User: The target is the Mur ligase domain-containing protein from Buchnera aphidicola.

Target sequence: MNTINIKTHNFFKKKSFNNIHFIGIGGSGMNGIALILLQLGYKISGSDILKTEITKKLIKLGAIVYFNHSKKNIKNIDLIVISSSISLNNEEIIEGKKKKFLYY

Starting binder: MSEIKIYVVAVNPNNEVYLYDAEDGLPVPESSYIPFIRVTPPDKPFEEIVKEAKEYGMVYLRLFSSKKEAEEYAKKLEEYVKKLKQ

Structure prediction before any mutation:
């Protein structure tokens, strides 16, 4: 019998993360998480180069979606979620890392 | 209301494996000052996930629509990281 040492963090208990930004928000895995977090009351923003029915749905439900990748999109962000297709050289990632000390 | 059920398996830079329902939120590393989460494609090897999580200081997660598949993946990933501990 396998013993799993799986740890769970209850994100809701901290409430210090109000603004969550998704880089590649329109991706199939990304939009599902974004929708759930929107339903839970988080402020969701994201970026994607493609304007699709999925990104329109996210906007209708209250997300802020930018159709570019720009460091200007990173403001008042507490948590960044990155799509698997996004290069770590993306300027939004770089800007997020630059601002980590302002997070506190 | 869409009834989207998403289960998350994640590993952090310290080789800690998490399994939870996405409705409970996203995992945030307790000791990290950089709250970055990266979503992985379905066929990314465990070796690459664990190596990159440590190298980049990010939480890596994979999404499942099936709780059973998420549990099976989490067990395998936990077994993998246990073998890496010296």
């Amino acid at each position: 019998m396998n013993t799993i040492n799986i740890k769970t963090h209850n994100f809701f208990k901290k409430k210090s993360f109000n603004n969550i930004h998704f880089i590649g928000i329109g991706g199939s895995g990304m939009n599902g998480i974004a929708l759930i977090l929107l339903q839970l009351g988080y402020k969701i923003s994201g970026s994607d180069i493609l304007k699709t029915e999925i990104t329109k749905k996210l906007i209708k439900l209250g997300a802020i979606v930018y159709f570019n990748h720009s460091k200007k999109n990173i403001k008042n962000i507490d948590l960044i979620v990155i799509s698997s297709s996004i290069s770590l050289n993306n300027e939004e990632i770089i800007e997020g890392k630059k601002k980590k000390f302002l997070y506190y | 209301m869409s009834e989207i059920k998403i289960y998350v398996v994640a590993v952090n830079p310290n080789n800690e494996v998490y399994l939870y329902d996405a409705e409970d939120g996203l995992p945030v590393p307790e000791s990290s000052y950089i709250p970055f989460i990266r979503v992985t494609p379905p066929d990314k090897p465990f070796e690459e996930i664990v190596k990159e999580a440590k190298e980049y200081g990010m939480v890596y997660l994979r999404l499942f629509s099936s709780k059973k598949e998420a549990e099976e993946y989490a067990k395998k990933l936990e077994e993998y990281v246990k073998k890496l501990k010296q």

Model: Every complex discussed here is a computed model, and every binding outcome is a prediction drawn from those models, not a measurement.

User: What happens in the first round, with V39L in the binder?

Model: V39, on the binder's third strand, rests against target M30 and forms backbone hydrogen bonds with I82 and S84. With leucine, predicted binding is essentially unchanged, so the starting design remains the current lead. L39 adds a contact with target G29, but both it and binder R38 lose their bonds to target S84. The gains and losses may cancel.

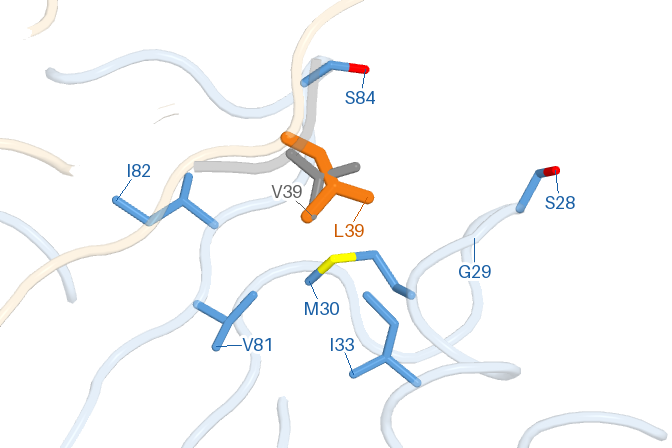
V39L near target G29, M30, I82 and S84, with the old side chain gray, the new one orange and target residues blue. The close-ups each come from a single predicted structure, whose polar contacts are dashed; only those that persist from model to model count as bonds in the text.

User: What about F36V+M58F?

Model: Binder F36 nestles among target I80, I82, I93, G96 and K97, while binder M58 meets target I82 and L88. The double mutant is a poorer predicted binder and cannot be placed reliably on the target. Valine may underfill the hydrophobic patch, or the new phenylalanine may crowd it.

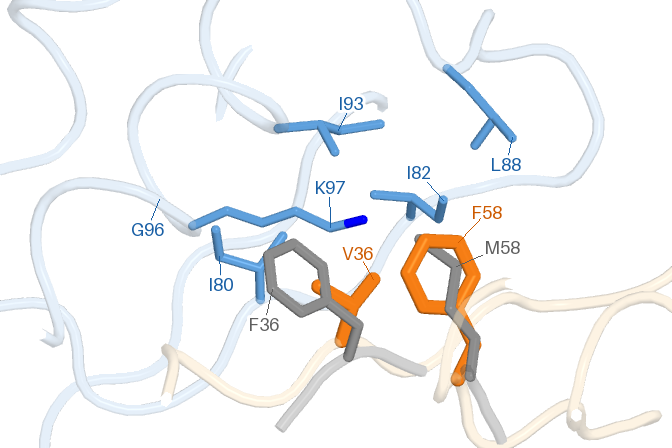
F36V+M58F with target I80, I82, L88 and I93.

User: And G25I+V39S?

Model: Binder G25 grazes target F12 and L37, and V39 lies against target M30. Predicted binding is reduced, and no dependable complex emerges. Polar serine probably suits that methionine less well than valine does, though isoleucine could also strain the glycine's loop.

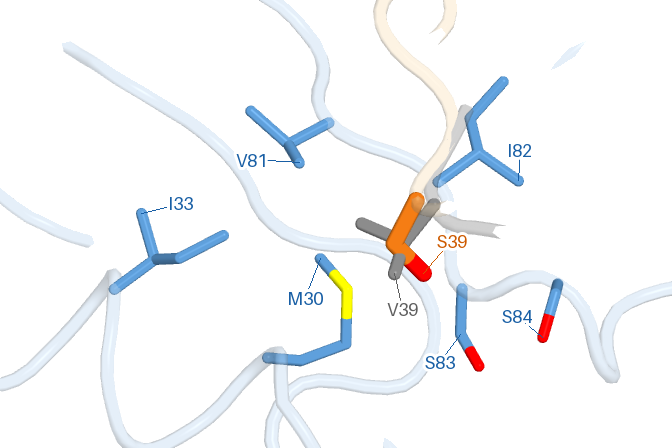
V39S beside target M30, I82 and S84.

User: How does Y33M+M58I fare?

Model: In two binder loops, Y33 contacts target Y104 and M58 covers target I82 and L88. This variant is a poorer predicted binder, with an uncertain docking position. Both pairs that replace M58 have fared worse, hinting that its flexible side chain fits well, but neither isolates it.

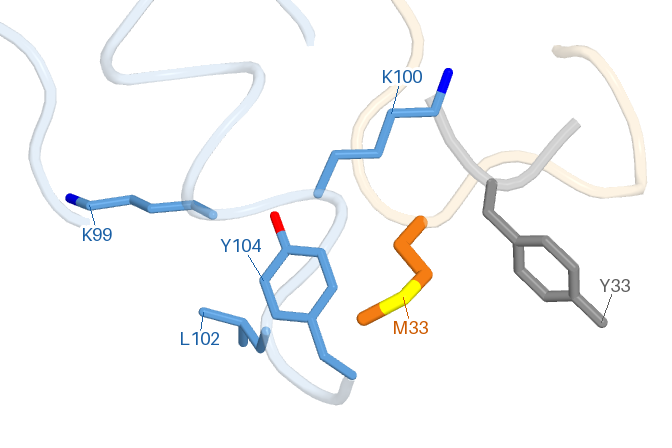
Y33M near target K99, K100 and Y104.

User: What does R38I do on its own?

Model: R38, on the binder's third strand, leans on target I82 and L88 and hydrogen-bonds to the backbone of S84 and I86. The mutation reduces predicted binding and leaves no trustworthy arrangement to inspect. Isoleucine has neither arginine's reach nor its side-chain hydrogen-bond donors, so it probably cannot hold this target loop.

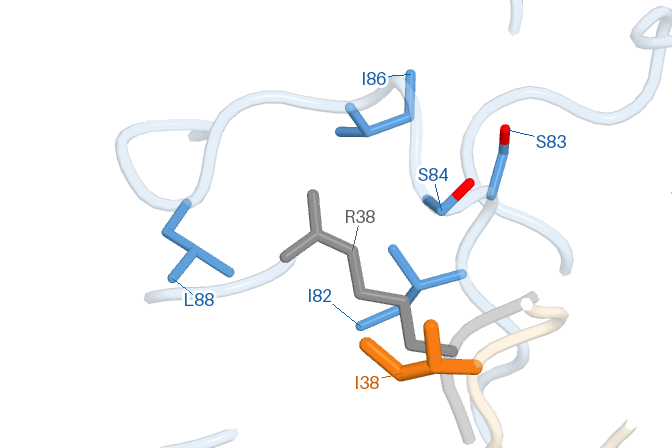
R38I with target I82, S84, I86 and L88.

User: Next is P41Y.

Model: Binder P41 sits just past that strand, against target S84. Predicted binding stays about level, and proline is retained. Tyrosine only brushes the serine, which suggests that close packing here matters little.

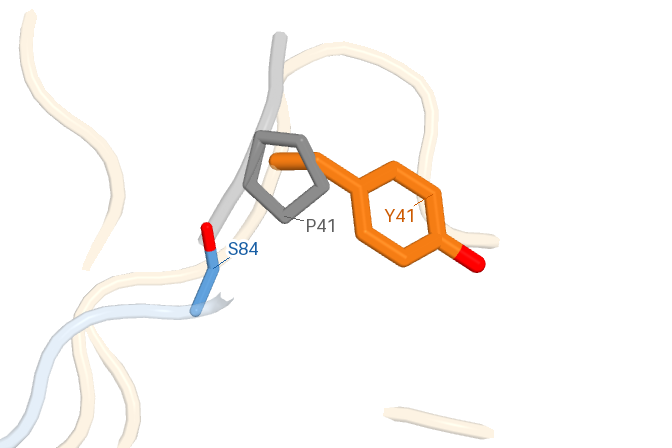
P41Y next to target S84.

User: What comes of L26I?

Model: L26, in a binder loop, touches target L37 and L79. Predicted binding is much the same, so the starting design is still the current lead. Isoleucine keeps both contacts, and binder E78 picks up target I4 elsewhere. This hydrophobic patch seems to accept either shape.

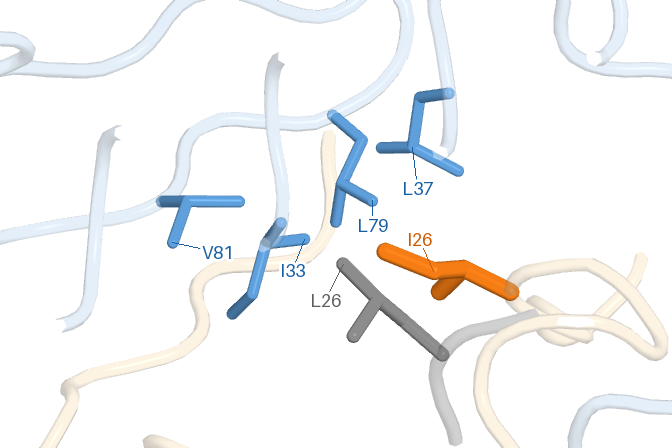
L26I among target I33, L37, L79 and V81.

User: And the round with P29E+S32D?

Model: Both are binder loop positions: P29 has no stable contact, and S32 skims target Y104. Predicted binding is improved, and the pair becomes the current lead. E29 lightly touches target F11, while D32 forms a backbone hydrogen bond with target F101. Since that bond uses main-chain atoms, the loop may be settling differently, through either mutation or both.

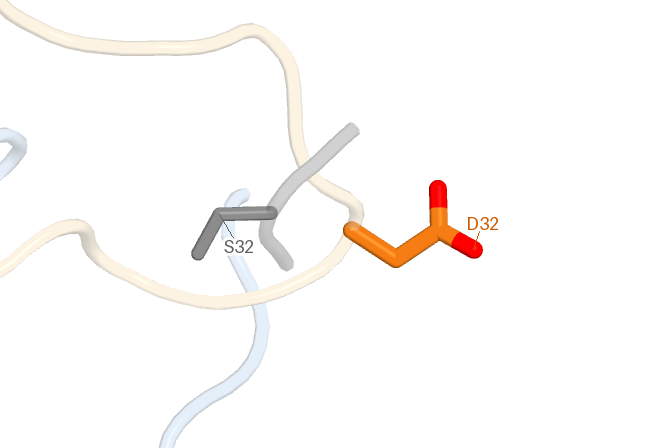
S32D, with the earlier binder superimposed on the variant's pose.

User: What about E78Y?

Model: E78, on the binder's second helix, contacts target N5. Predicted binding hardly moves, so glutamate stays. Tyrosine makes only glancing contact with the asparagine and apparently finds nowhere to bury its ring.

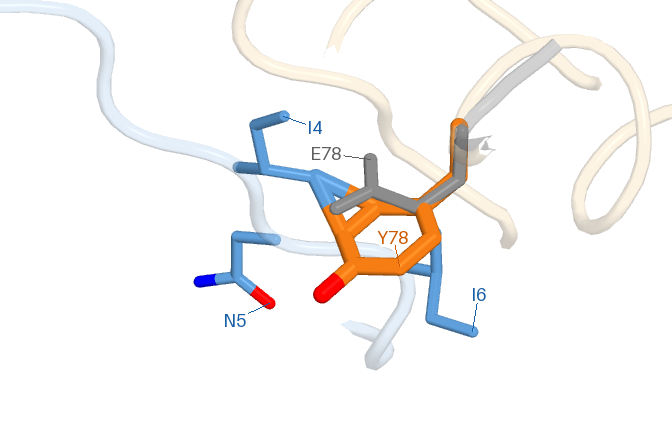
E78Y alongside target I4, N5 and I6.

User: How about A22L?

Model: A22, in a binder loop, only just reaches I36 on a target helix. The leucine variant is a better predicted binder and takes over as the current lead. L22 packs against that isoleucine, although binder I6 loses target G32 and binder L63 loses target G29. The longer side chain probably buries more of the helix's hydrophobic face.

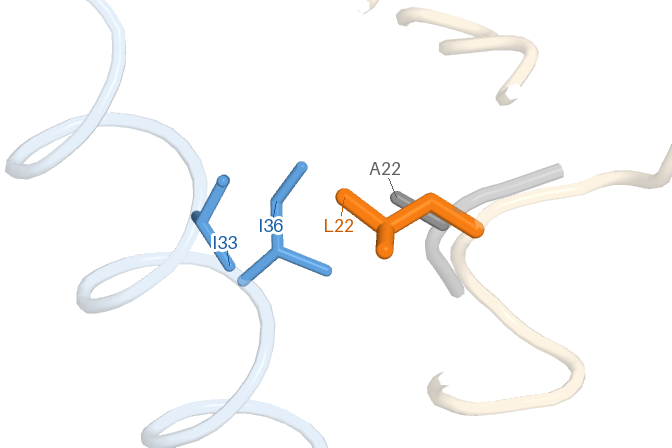
A22L with target I33 and I36.

User: What follows from G25L+D32Y?

Model: Binder G25 now grazes target F11 and F12, and D32 has its backbone bond to target F101. Predicted binding is sharply reduced, with no reliable placement of the binder. Glycine and aspartate both suit tight turns, so bulky replacements might distort the loop, but their separate effects are unknown.

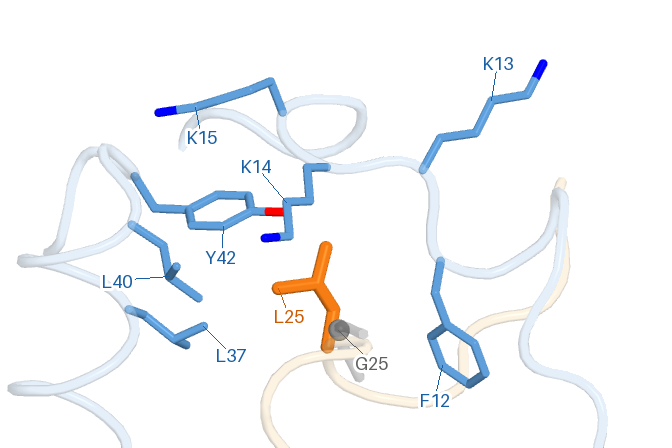
G25L near target F12, L37, L40 and Y42.

User: And Y18A?

Model: Y18, on the binder's second strand, lies against target K7 and F11. Predicted binding is roughly unchanged, and the mutation is not kept. Alanine has just a faint contact with target H9, so the ring's packing appears dispensable.

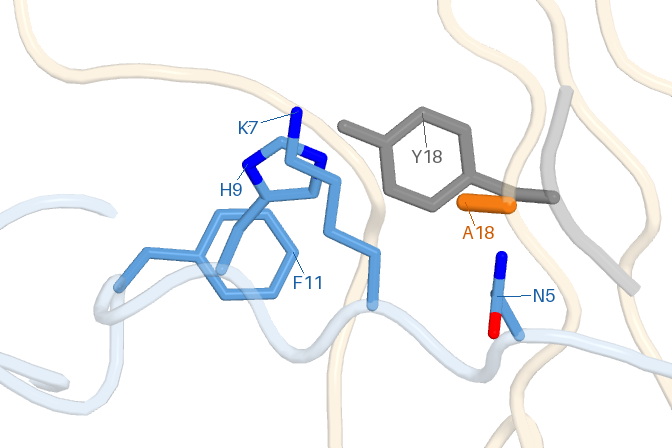
Y18A beside target K7, H9 and F11.

User: What does I4K+L63A give?

Model: Binder I4 has no consistent target partner, while L63, on the fourth strand, meets target I33. The result is a better predicted binder, and both mutations join the current lead. Binder K4 only skims target I36, and A63 does the same with target I33. These light contacts do not explain the gain, and neither mutation can be credited alone.

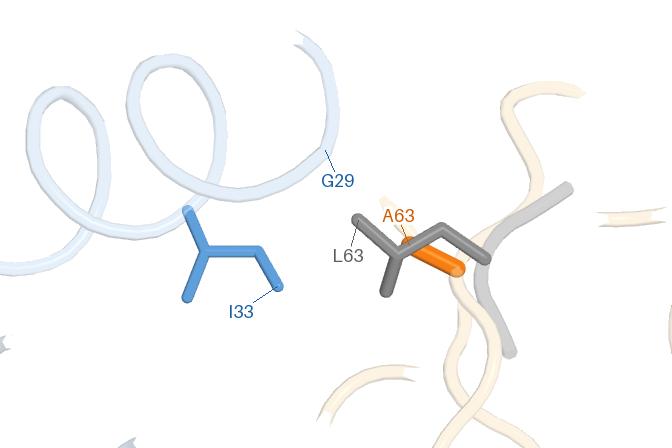
L63A with target G29 and I33.

User: Next, L19F.

Model: L19, on the binder's second strand, rests on target I4. Predicted binding is comparable, so leucine remains. Phenylalanine brushes target I6, K7 and T8, while binder I34 loses a backbone bond to target K99 and binder A74 parts from target I4. The ring seems to rearrange contacts without net benefit.

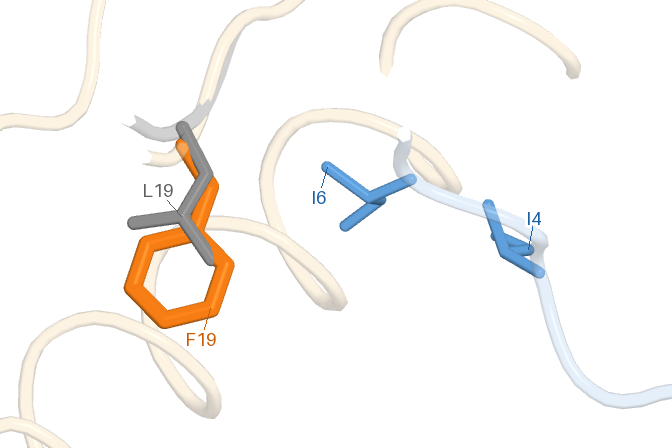
L19F near target I4 and I6.

User: How does E23Y+E78Y compare?

Model: Binder E23 contacts target L40 from a loop, and E78 now scarcely reaches target T3. The pair makes a poorer predicted binder. Both tyrosines do pack, Y23 on target I36 and L40 and Y78 on target T3 and I4. Yet binder I34 and A74 lose the same contacts as with L19F, where the loss was tolerated, so contacts alone do not account for the drop. E78Y was neutral in an earlier lead, which tentatively points to E23Y or the combined loss of negative charge near a lysine-rich target.

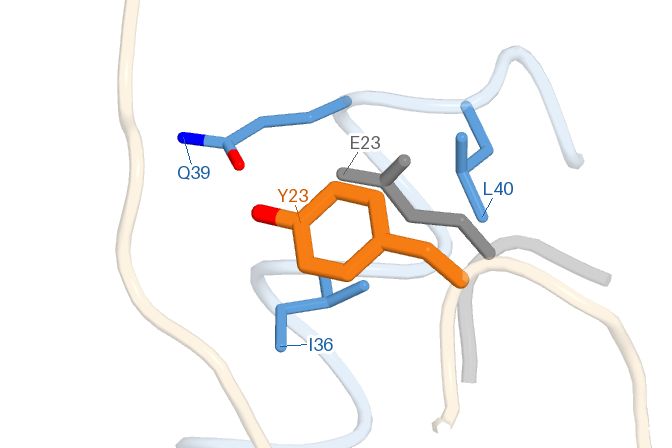
E23Y with target I36, Q39 and L40.

User: What about Y20R?

Model: Y20, on the binder's second strand, sits against target F11. Arginine improves predicted binding and is carried into the current lead. It touches target H9 and F11 only lightly, and binder A74 loses target I4, so the contacts offer no clear reason. A flexible, polar side chain may simply be easier to accommodate here.

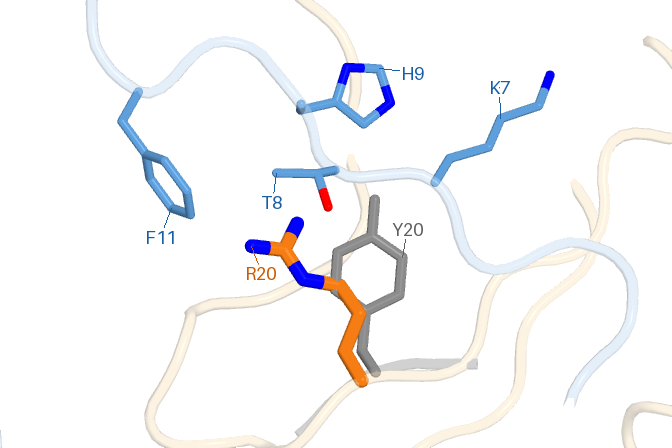
Y20R beside target K7, H9 and F11.

User: And Y33K+A63E?

Model: In the current lead, Y33 rests on target K100 and A63 on target I33. Predicted binding shows no real change, and neither mutation is adopted. Binder K33 grazes target K99 and F101, E63 meets target G29, and binder L26 loses target L37. Both positions may tolerate charge, unless opposing effects cancel.

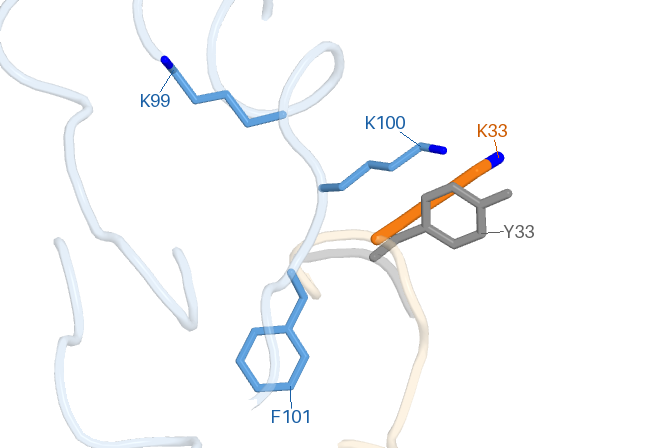
Y33K near target K99, K100 and F101.

User: What happens with V17Q?

Model: V17, on the binder's second strand, makes no lasting contact with the target. The glutamine variant is a far poorer predicted binder, and its position on the target is unresolved. Valine favors strands and hydrophobic cores, so the mutation may disturb the binder's own fold.

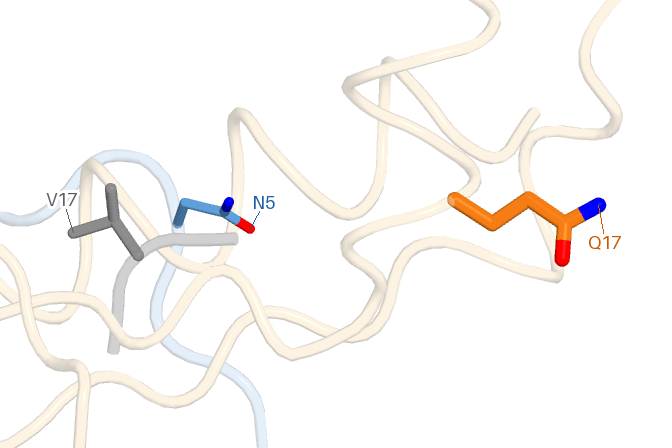
V17Q near target N5, with the variant superimposed on the earlier design's pose.

User: Which design comes out best, and what does this target want from a binder?

Model: The best carries I4K+Y20R+A22L+P29E+S32D+L63A and is a far better predicted binder than the start, with a confidently modeled interface.

Final binder: MSEKKIYVVAVNPNNEVYLRDLEDGLPVEESDYIPFIRVTPPDKPFEEIVKEAKEYGMVYLRAFSSKKEAEEYAKKLEEYVKKLKQ

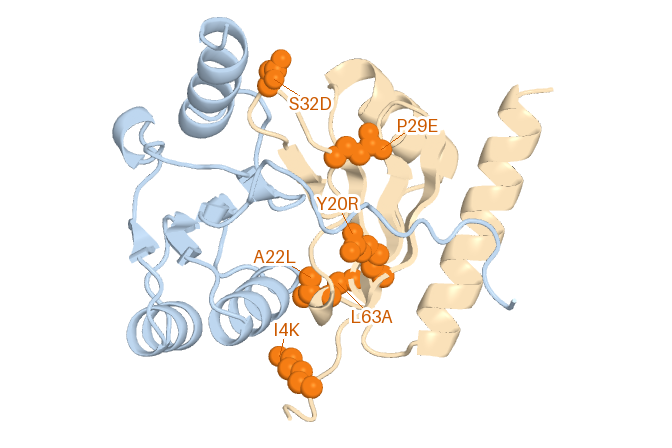
The whole final complex, with the target pale blue, the binder pale orange and side chains that differ from the start as orange spheres.

The predictions favor a binder that pairs its backbone with target I80, I82 and S84, here through P35, I37 and V39. Along that stretch, the clearest side-chain preference is for arginine at binder position 38, donating hydrogen bonds to the backbone of target S84 and I86. Paired mutations also suggest keeping an aromatic ring at binder position 36, an aliphatic side chain at 39 and methionine at 58.

Next to the strand, the models favor aliphatic residues at binder positions 22 and 26, covering target I33, I36, L37 and L79. They also prefer the binder's R20, its E29 with D32, and its K4 with A63, although those pairs are never separated.

They give no support to adding aromatic rings at binder positions 19, 41 or 78. They weigh against tyrosines at 23 and 78 together, and most strongly against bulky residues at 25 and 32 together or glutamine in place of V17, which may support the interface from within the binder.